# Designing a minibinder against a sulfurtransferase-like protein

How can a pair of helices grip a surface made largely of loops? This site on a thiosulfate:glutathione sulfurtransferase-like protein from Neopterygii mixes exposed backbone and polar side chains with prolines and other nonpolar groups. A binder has to fit that uneven surface while compensating the polar groups it takes away from water.

Target sequence: MASTVPLDISYADLKALLEKNQGVFLVDVRSKEEVDRGRIPGSINIPLDTVEAALKMDPADFTHKYGISKPPLDAPHLVFHCQMGRRGAVARDKARQLGYVSAQNYPGAYSEWAAKTKK

Starting binder: QSEYDMSPEQERRVHRNLTNMIRYYRRMAREATSPAARRRYRRNLRYLIELMREFLRYRRAKAARERAQQ

Here is the predicted structure of the unmutated complex.
Amino acid sequence: MASTVPLDISYADLKALLEKNQGVFLVDVRSKEEVDRGRIPGSINIPLDTVEAALKMDPADFTHKYGISKPPLDAPHLVFHCQMGRRGAVARDKARQLGYVSAQNYPGAYSEWAAKTKK
Amino acid sequence: QSEYDMSPEQERRVHRNLTNMIRYYRRMAREATSPAARRRYRRNLRYLIELMREFLRYRRAKAARERAQQ
């Protein structure tokens, strides 16, 4: 049967995962320039056009290049996001095609995160 | 190449990430209620422990190179 893991994750659920250190792999697929202007704490930057190559990389090489462990294929919390939601959905779909069966998109993306965490 | 290895800040980030993931998967394996879920968590845990071992070997090798350059 098809996976029951939703395609999208909400702000509240993502925030809870990050705050409670619940094993989340958070990937920001924006350009380096966009990330330099602001990022979600705990995210790593893998620009969209390099995501497929990154996910095919040997795990040690991935860790050296990106500064975190490479997600296992069945990682329960692999989340992609971008600025407004579209690029993150593309990255999620590529990841699922590569066997990351629980990959999700955060559709609110950086724009929502920044608005909600400025207080 | 080797002279542009991970910075100390990047090393701390990698170590923290691997530590957190190992802790999470160890807990999930302990709490799993089905044998299939437990096997998956234990496989993921072994994978992460091996990555930590590789990272620690890398860090030791880097430190040894830096001492040899003194």

Every structure here is computed, and every statement about binding is inferred from those structures, with nothing measured. Each variant makes one substitution in the incumbent, the best binder so far, and is carried forward only if it ranks higher.

## 1. A68->Q

Q: Binder A68, in helix 2, has no steady contact with the target. What does glutamine do there?

A: The ranking is about the same, and the incumbent stays. Glutamine makes no lasting contact either, probably because the target is out of reach.

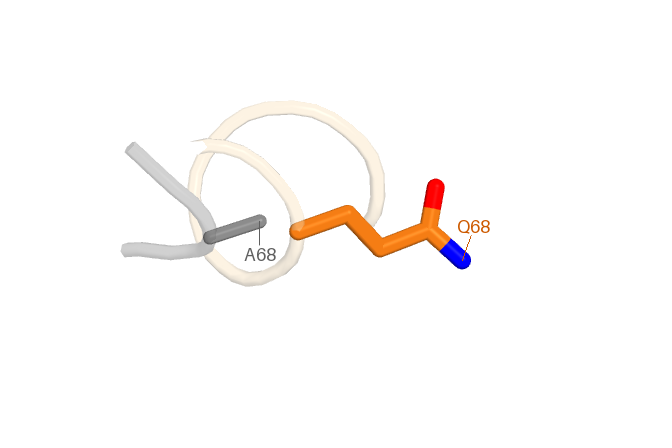
A68->Q, with the old side chain gray and the new one orange; target residues, blue in close-ups, are too distant to appear here. Each close-up shows one of several predicted models, with close polar atoms joined by dashes; the description keeps to bonds found in a majority of the models.

## 2. N17->I

Q: Binder N17, in helix 1, rests against target I68 and hydrogen-bonds to both the backbone and side chain of target S69. How does isoleucine compare?

A: It ranks far lower and is dropped. The model cannot place this binder with confidence. Isoleucine's side chain forms no hydrogen bonds, so the result suggests that those bonds help position helix 1.

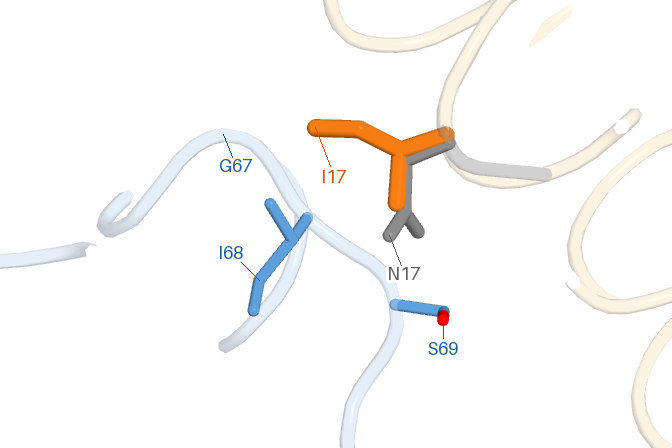
N17->I overlaid on the earlier design's pose, with target G67, I68 and S69.

## 3. R13->I

Q: Binder R13, in helix 1, hydrogen-bonds to the backbone of target S43 but lies near the like charge of target R39. What happens with isoleucine?

A: The variant is less likely to bind, by the model, and is set aside. No reliable bound arrangement emerges. Any relief from charge repulsion apparently fails to offset the cost of isoleucine in this setting.

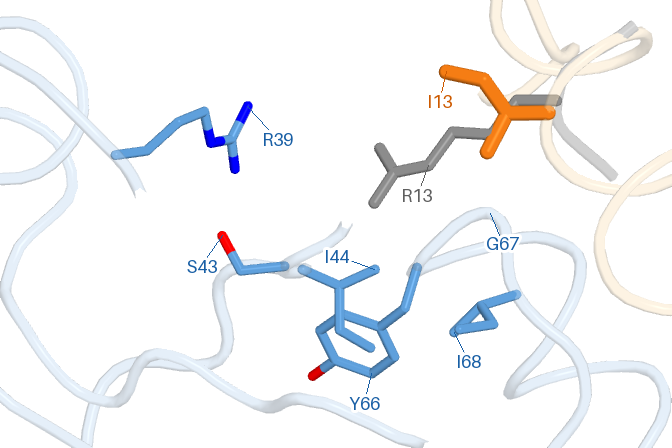
R13->I, with target residues including R39, S43 and G67.

## 4. M21->Q

Q: Binder M21, in helix 1, lies against target G23, V24 and F25. How does glutamine, similar in length but polar, fare?

A: It ranks higher and becomes the incumbent. Glutamine still touches target G23 and F25 and adds a hydrogen bond to the G23 backbone, which may explain the gain. Its neighbours also adjust: binder N20, Y24 and R27 gain contacts with target N21, while binder Y24 and R27 lose their hydrogen bonds to target H77 and Q22, respectively.

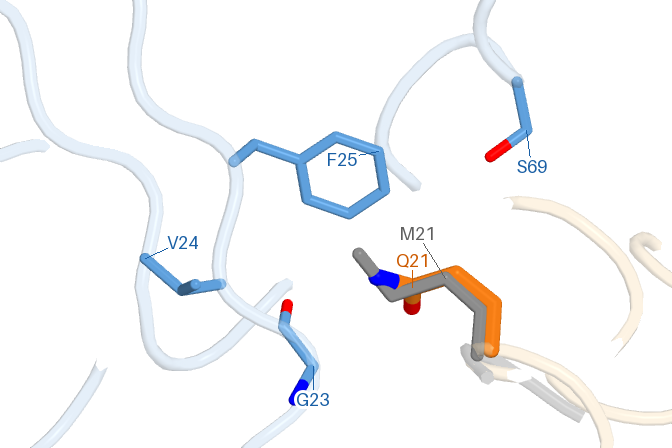
M21->Q, with target G23, V24, F25 and S69.

## 5. Y24->F

Q: Binder Y24, in helix 1, now sits against target N21, Q22, G23 and P76. What follows from removing its hydroxyl?

A: The modelled interaction gets stronger, and the substitution is carried forward. Phenylalanine covers the same residues. With the hydrogen bond to target H77 already gone, the hydroxyl may have been losing contact with water for nothing in return.

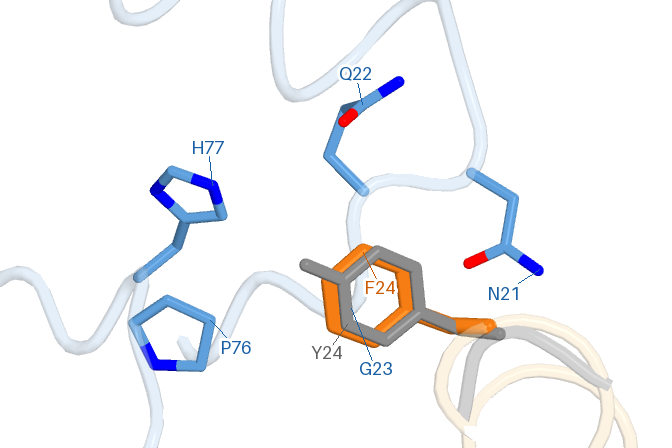
Y24->F, with target N21, Q22, G23, P76 and H77.

## 6. Y47->Q

Q: Binder Y47, in helix 2, touches target P59 and P72 and hydrogen-bonds to the backbone of target K70. What is the effect of glutamine?

A: It is predicted to weaken binding, so tyrosine stays. Glutamine holds no steady contact, and binder L51 shifts from target P59 to A60. Aromatic rings pack well against prolines, and a shorter, flexible amide probably replaces neither that surface nor tyrosine's reach.

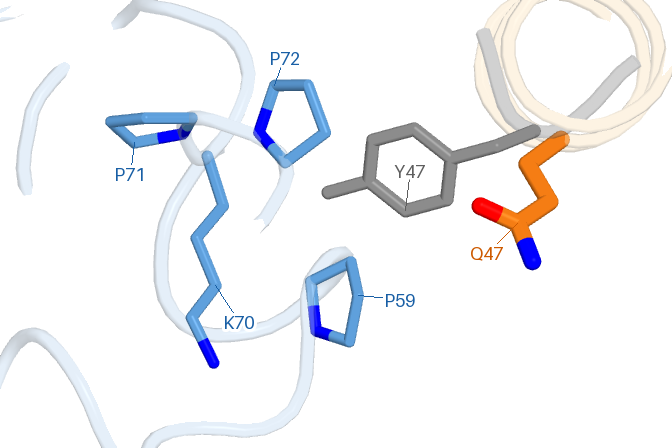
Y47->Q, with target P59, K70, P71 and P72.

## 7. L48->F

Q: Binder L48, in helix 2, only grazes target S69. What happens with the larger phenylalanine?

A: This variant is more likely to bind, by the model, and takes over as incumbent. The ring meets target F25, S69 and P72, while binder L18 and L51 give up their packing against target S69. It seems to fill a partly nonpolar space that leucine left open.

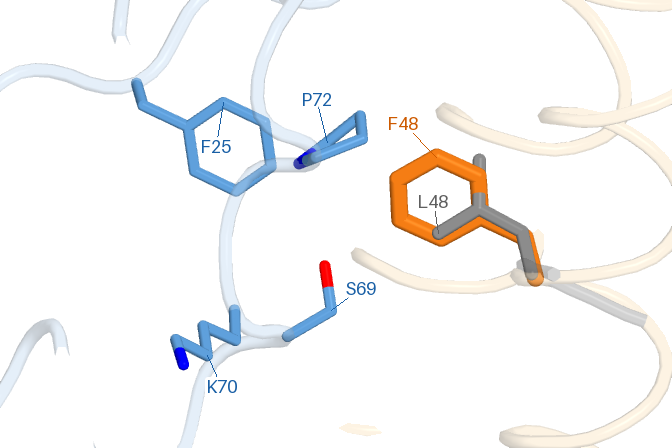
L48->F, with target F25, S69, K70 and P72.

## 8. Y47->W

Q: Binder Y47 still rests on target P59 and P72 and bonds to the target K70 backbone. How does another aromatic residue, tryptophan, perform?

A: The modelled interaction gets much weaker, and the variant is discarded. Tryptophan touches target P59, K70 and P72, but the hydrogen bond is gone. Since glutamine also lost it, the position likely needs tyrosine's particular pairing of ring and hydroxyl.

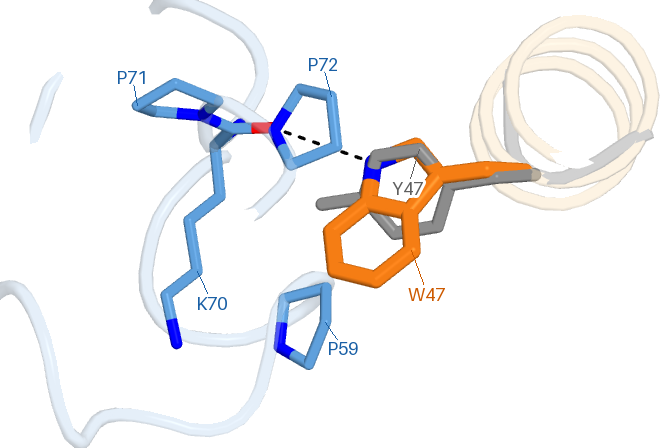
Y47->W, with target P59, K70, P71 and P72.

## 9. R43->I

Q: Binder R43, in helix 2, forms a salt bridge with target D74. What does an uncharged isoleucine change?

A: The ranking hardly moves, and arginine is retained. Isoleucine loses the bridge and finds no other steady partner. The ion pair may contribute little because water competes for both charges.

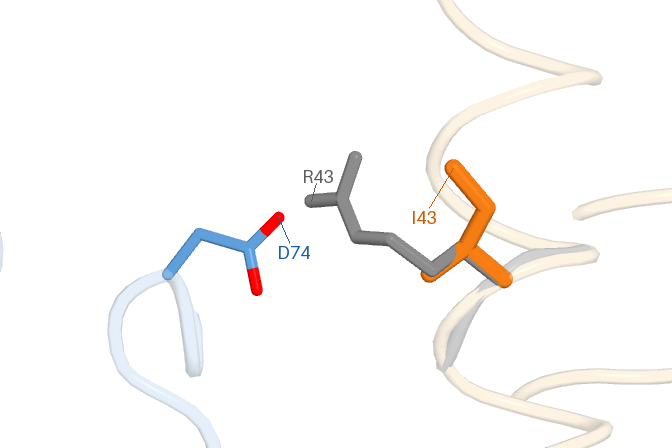
R43->I, with target D74.

## 10. Q21->M

Q: Binder Q21 touches target G23 and F25 and hydrogen-bonds to the G23 backbone. What happens when methionine returns?

A: Predicted binding is about the same, so glutamine remains. Methionine keeps the packing without the hydrogen bond, and binder Y4 gains packing against target H64. Glutamine's earlier advantage apparently depends on context and may matter less with binder F24 and F48 present.

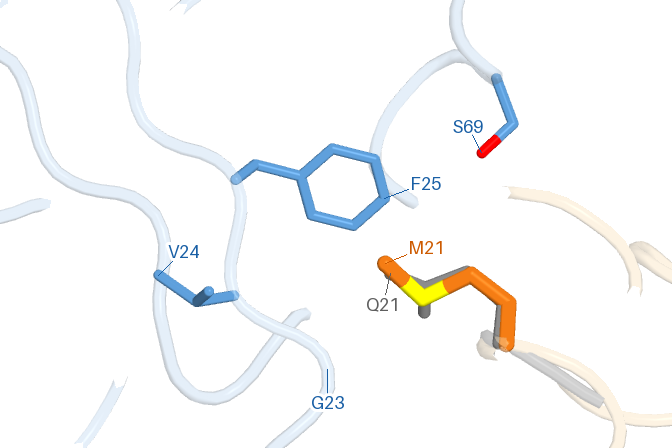
Q21->M, with target G23, V24, F25 and S69.

## 11. E3->T

Q: Binder E3, in the N-terminal loop, has no lasting target partner. How does threonine fare?

A: It ranks level with the incumbent and is not adopted. Threonine also stays unengaged, suggesting that the charge here matters little.

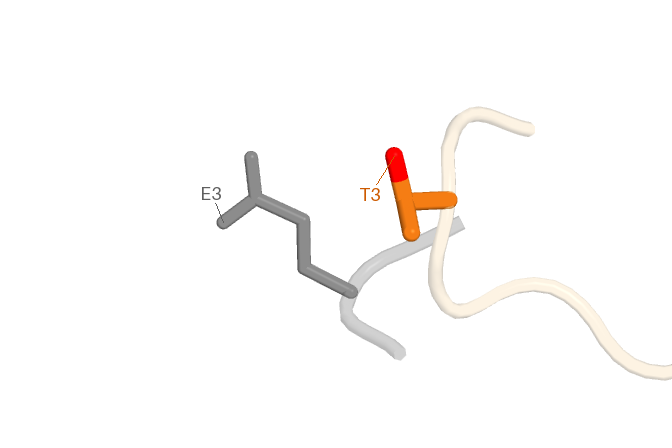
E3->T, with the old binder overlaid on the new pose and no target residue near enough to draw.

## 12. R13->V

Q: In this incumbent, binder R13 hydrogen-bonds to the backbone of target G67. What does valine do?

A: The modelled interaction is essentially unchanged, and arginine stays. Valine merely brushes target G67, so the hydrogen bond appears dispensable. The similar isoleucine ranked lower, but in an earlier binder with different contacts. Either the background or the side chain could account for the difference.

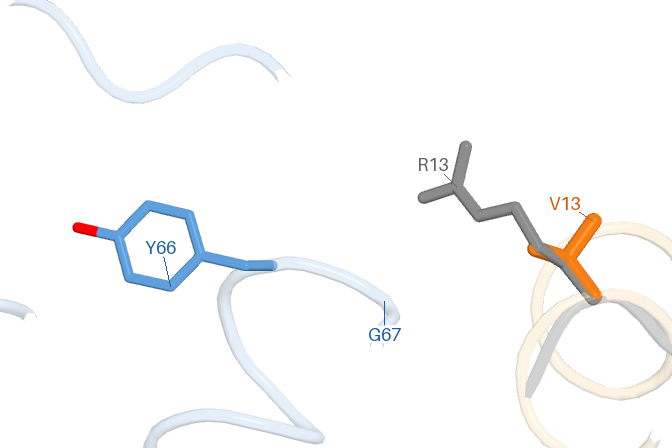
R13->V, with target Y66 and G67.

## 13. L18->I

Q: Binder L18, in helix 1, now makes only glancing contact with target S69. How does its isomer compare?

A: The two rank about equally, leaving leucine in place. Isoleucine skims the same serine, probably too loosely for its branching to matter.

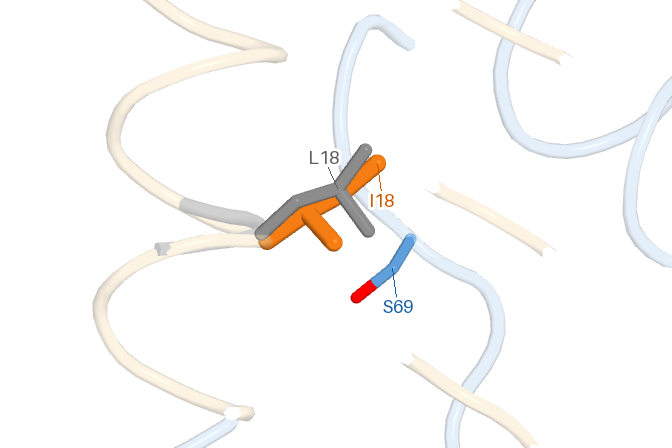
L18->I, with target S69.

## 14. R27->K

Q: Binder R27, in helix 1, hydrogen-bonds to the backbone of target N21. What results from lysine, which keeps the charge?

A: Predicted binding holds steady, and the incumbent is kept. Lysine has no persistent contact, which suggests that arginine's hydrogen bond adds little.

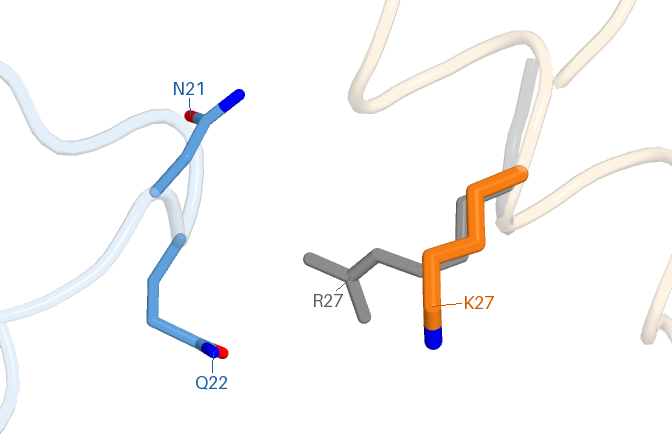
R27->K, with target N21 and Q22.

## 15. Y4->D

Q: Binder Y4, in the N-terminal loop, hydrogen-bonds through its own backbone to target H64. What is the effect of aspartate?

A: The variant ranks about the same and is not taken up. The bond persists, presumably because it does not depend on the side chain.

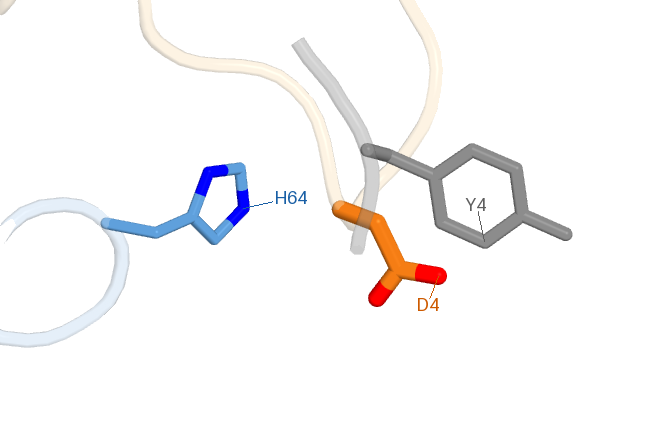
Y4->D, with target H64.

## 16. A37->W

Q: Binder A37, in helix 2, makes no sustained target contact. What does a bulky tryptophan do?

A: By the model, binding is about as likely as before, and alanine stays. Tryptophan finds no steady partner, so its added surface seems to go unused.

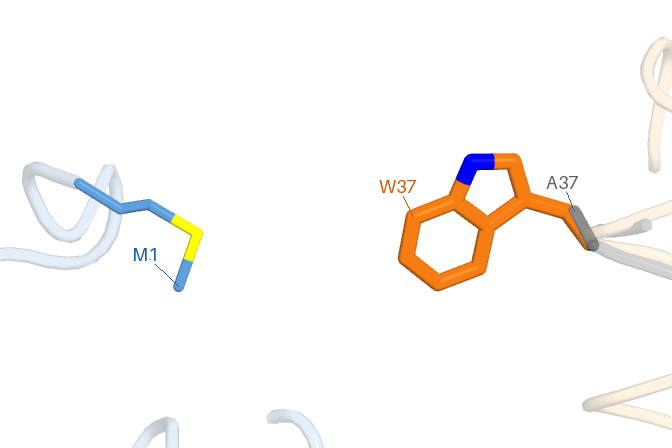
A37->W, with target M1.

## 17. S2->E

Q: Binder S2, in the N-terminal loop, does not consistently touch the target. How does a negative charge affect the design?

A: The ranking shows no real change, and the incumbent stands. Glutamate is likewise unengaged and probably faces water.

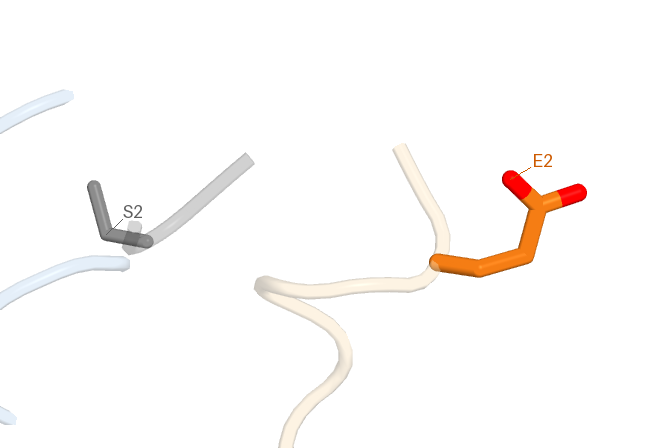
S2->E, with the old binder overlaid on the new pose and no target residue within drawing range.

## 18. F48->I

Q: Binder F48 nestles against target F25, S69 and P72. How does isoleucine, also hydrophobic, compare?

A: It ranks lower, so phenylalanine is kept. Isoleucine only grazes target S69, although binder L18 and L51 regain packing there and binder Y47 adds packing against target K70. Like leucine, it appears too small to reach target F25 and P72.

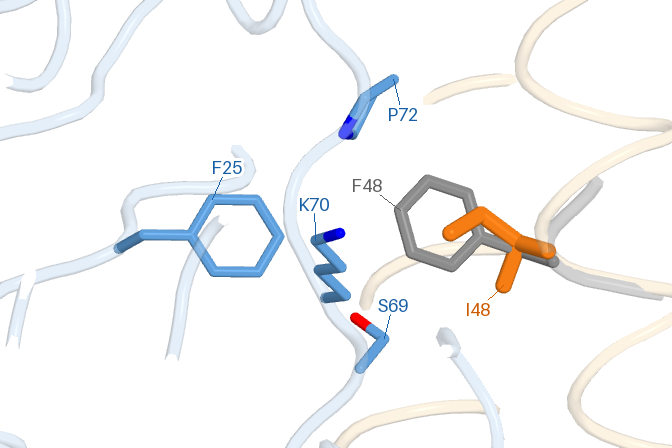
F48->I, with target F25, S69, K70 and P72.

## 19. F24->K

Q: Binder F24 lies across target N21, Q22, G23 and P76. What happens with lysine?

A: The substitution is predicted to weaken binding greatly and is rejected. Lysine makes only faint contact with target Q22, G23, P76 and H77. Binder N20 and R27 lose their hydrogen bonds to target N21, though binder Y4 gains packing against target H64. A flexible, charged chain probably cannot support this loop as the flat ring of phenylalanine or tyrosine does.

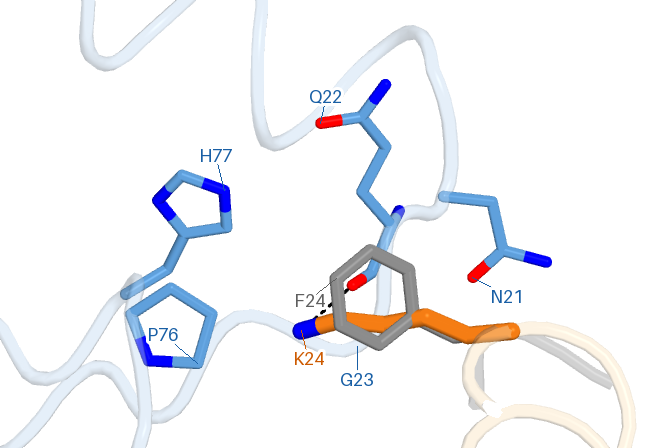
F24->K, with target N21, Q22, G23, P76 and H77.

## The resulting design

The best design overall carries M21->Q, Y24->F and L48->F. It ranks far higher than the starting binder, and its interface is predicted with confidence.

Final binder: QSEYDMSPEQERRVHRNLTNQIRFYRRMAREATSPAARRRYRRNLRYFIELMREFLRYRRAKAARERAQQ

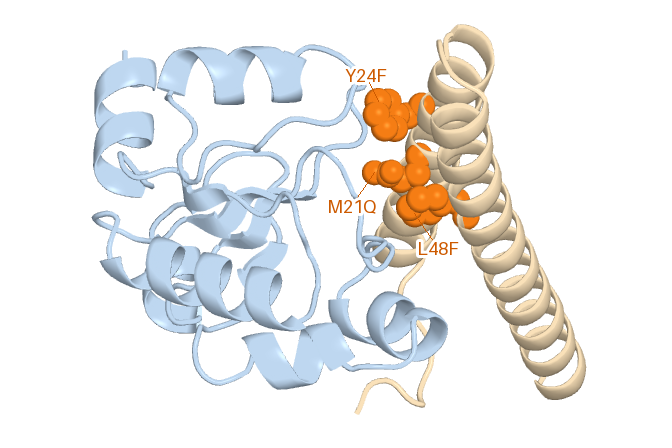
The whole final complex, with the target pale blue, the binder pale orange and the side chains from M21->Q, Y24->F and L48->F as orange spheres.

## What this target wants from a binder

The predictions favor aromatic rings laid against the target's loops and prolines, together with well-placed hydrogen bonds to its backbone. On binder helix 1, that means asparagine at 17 to bond with target S69, and phenylalanine at 24 to cover target N21 to G23 and P76. Binder position 21 packs against target G23 and F25. Glutamine helped there at first, but methionine ranks about as well once both phenylalanines are present.

On binder helix 2, the predictions favor tyrosine at 47, touching target P59 and P72 while bonding to the K70 backbone, and phenylalanine at 48, reaching target F25, S69 and P72.

The binder substitutions to avoid, by the model, are nonpolar isoleucine at 17, charged lysine at 24, glutamine or tryptophan at 47, and smaller aliphatic side chains at 48. Position 13 calls for caution, since isoleucine ranked lower in one background and valine was tolerated in another. The salt bridge from binder R43 and the hydrogen bond from binder R27 each appear dispensable, and the substitutions tried at the edge of the interface or beyond it leave predicted binding about the same.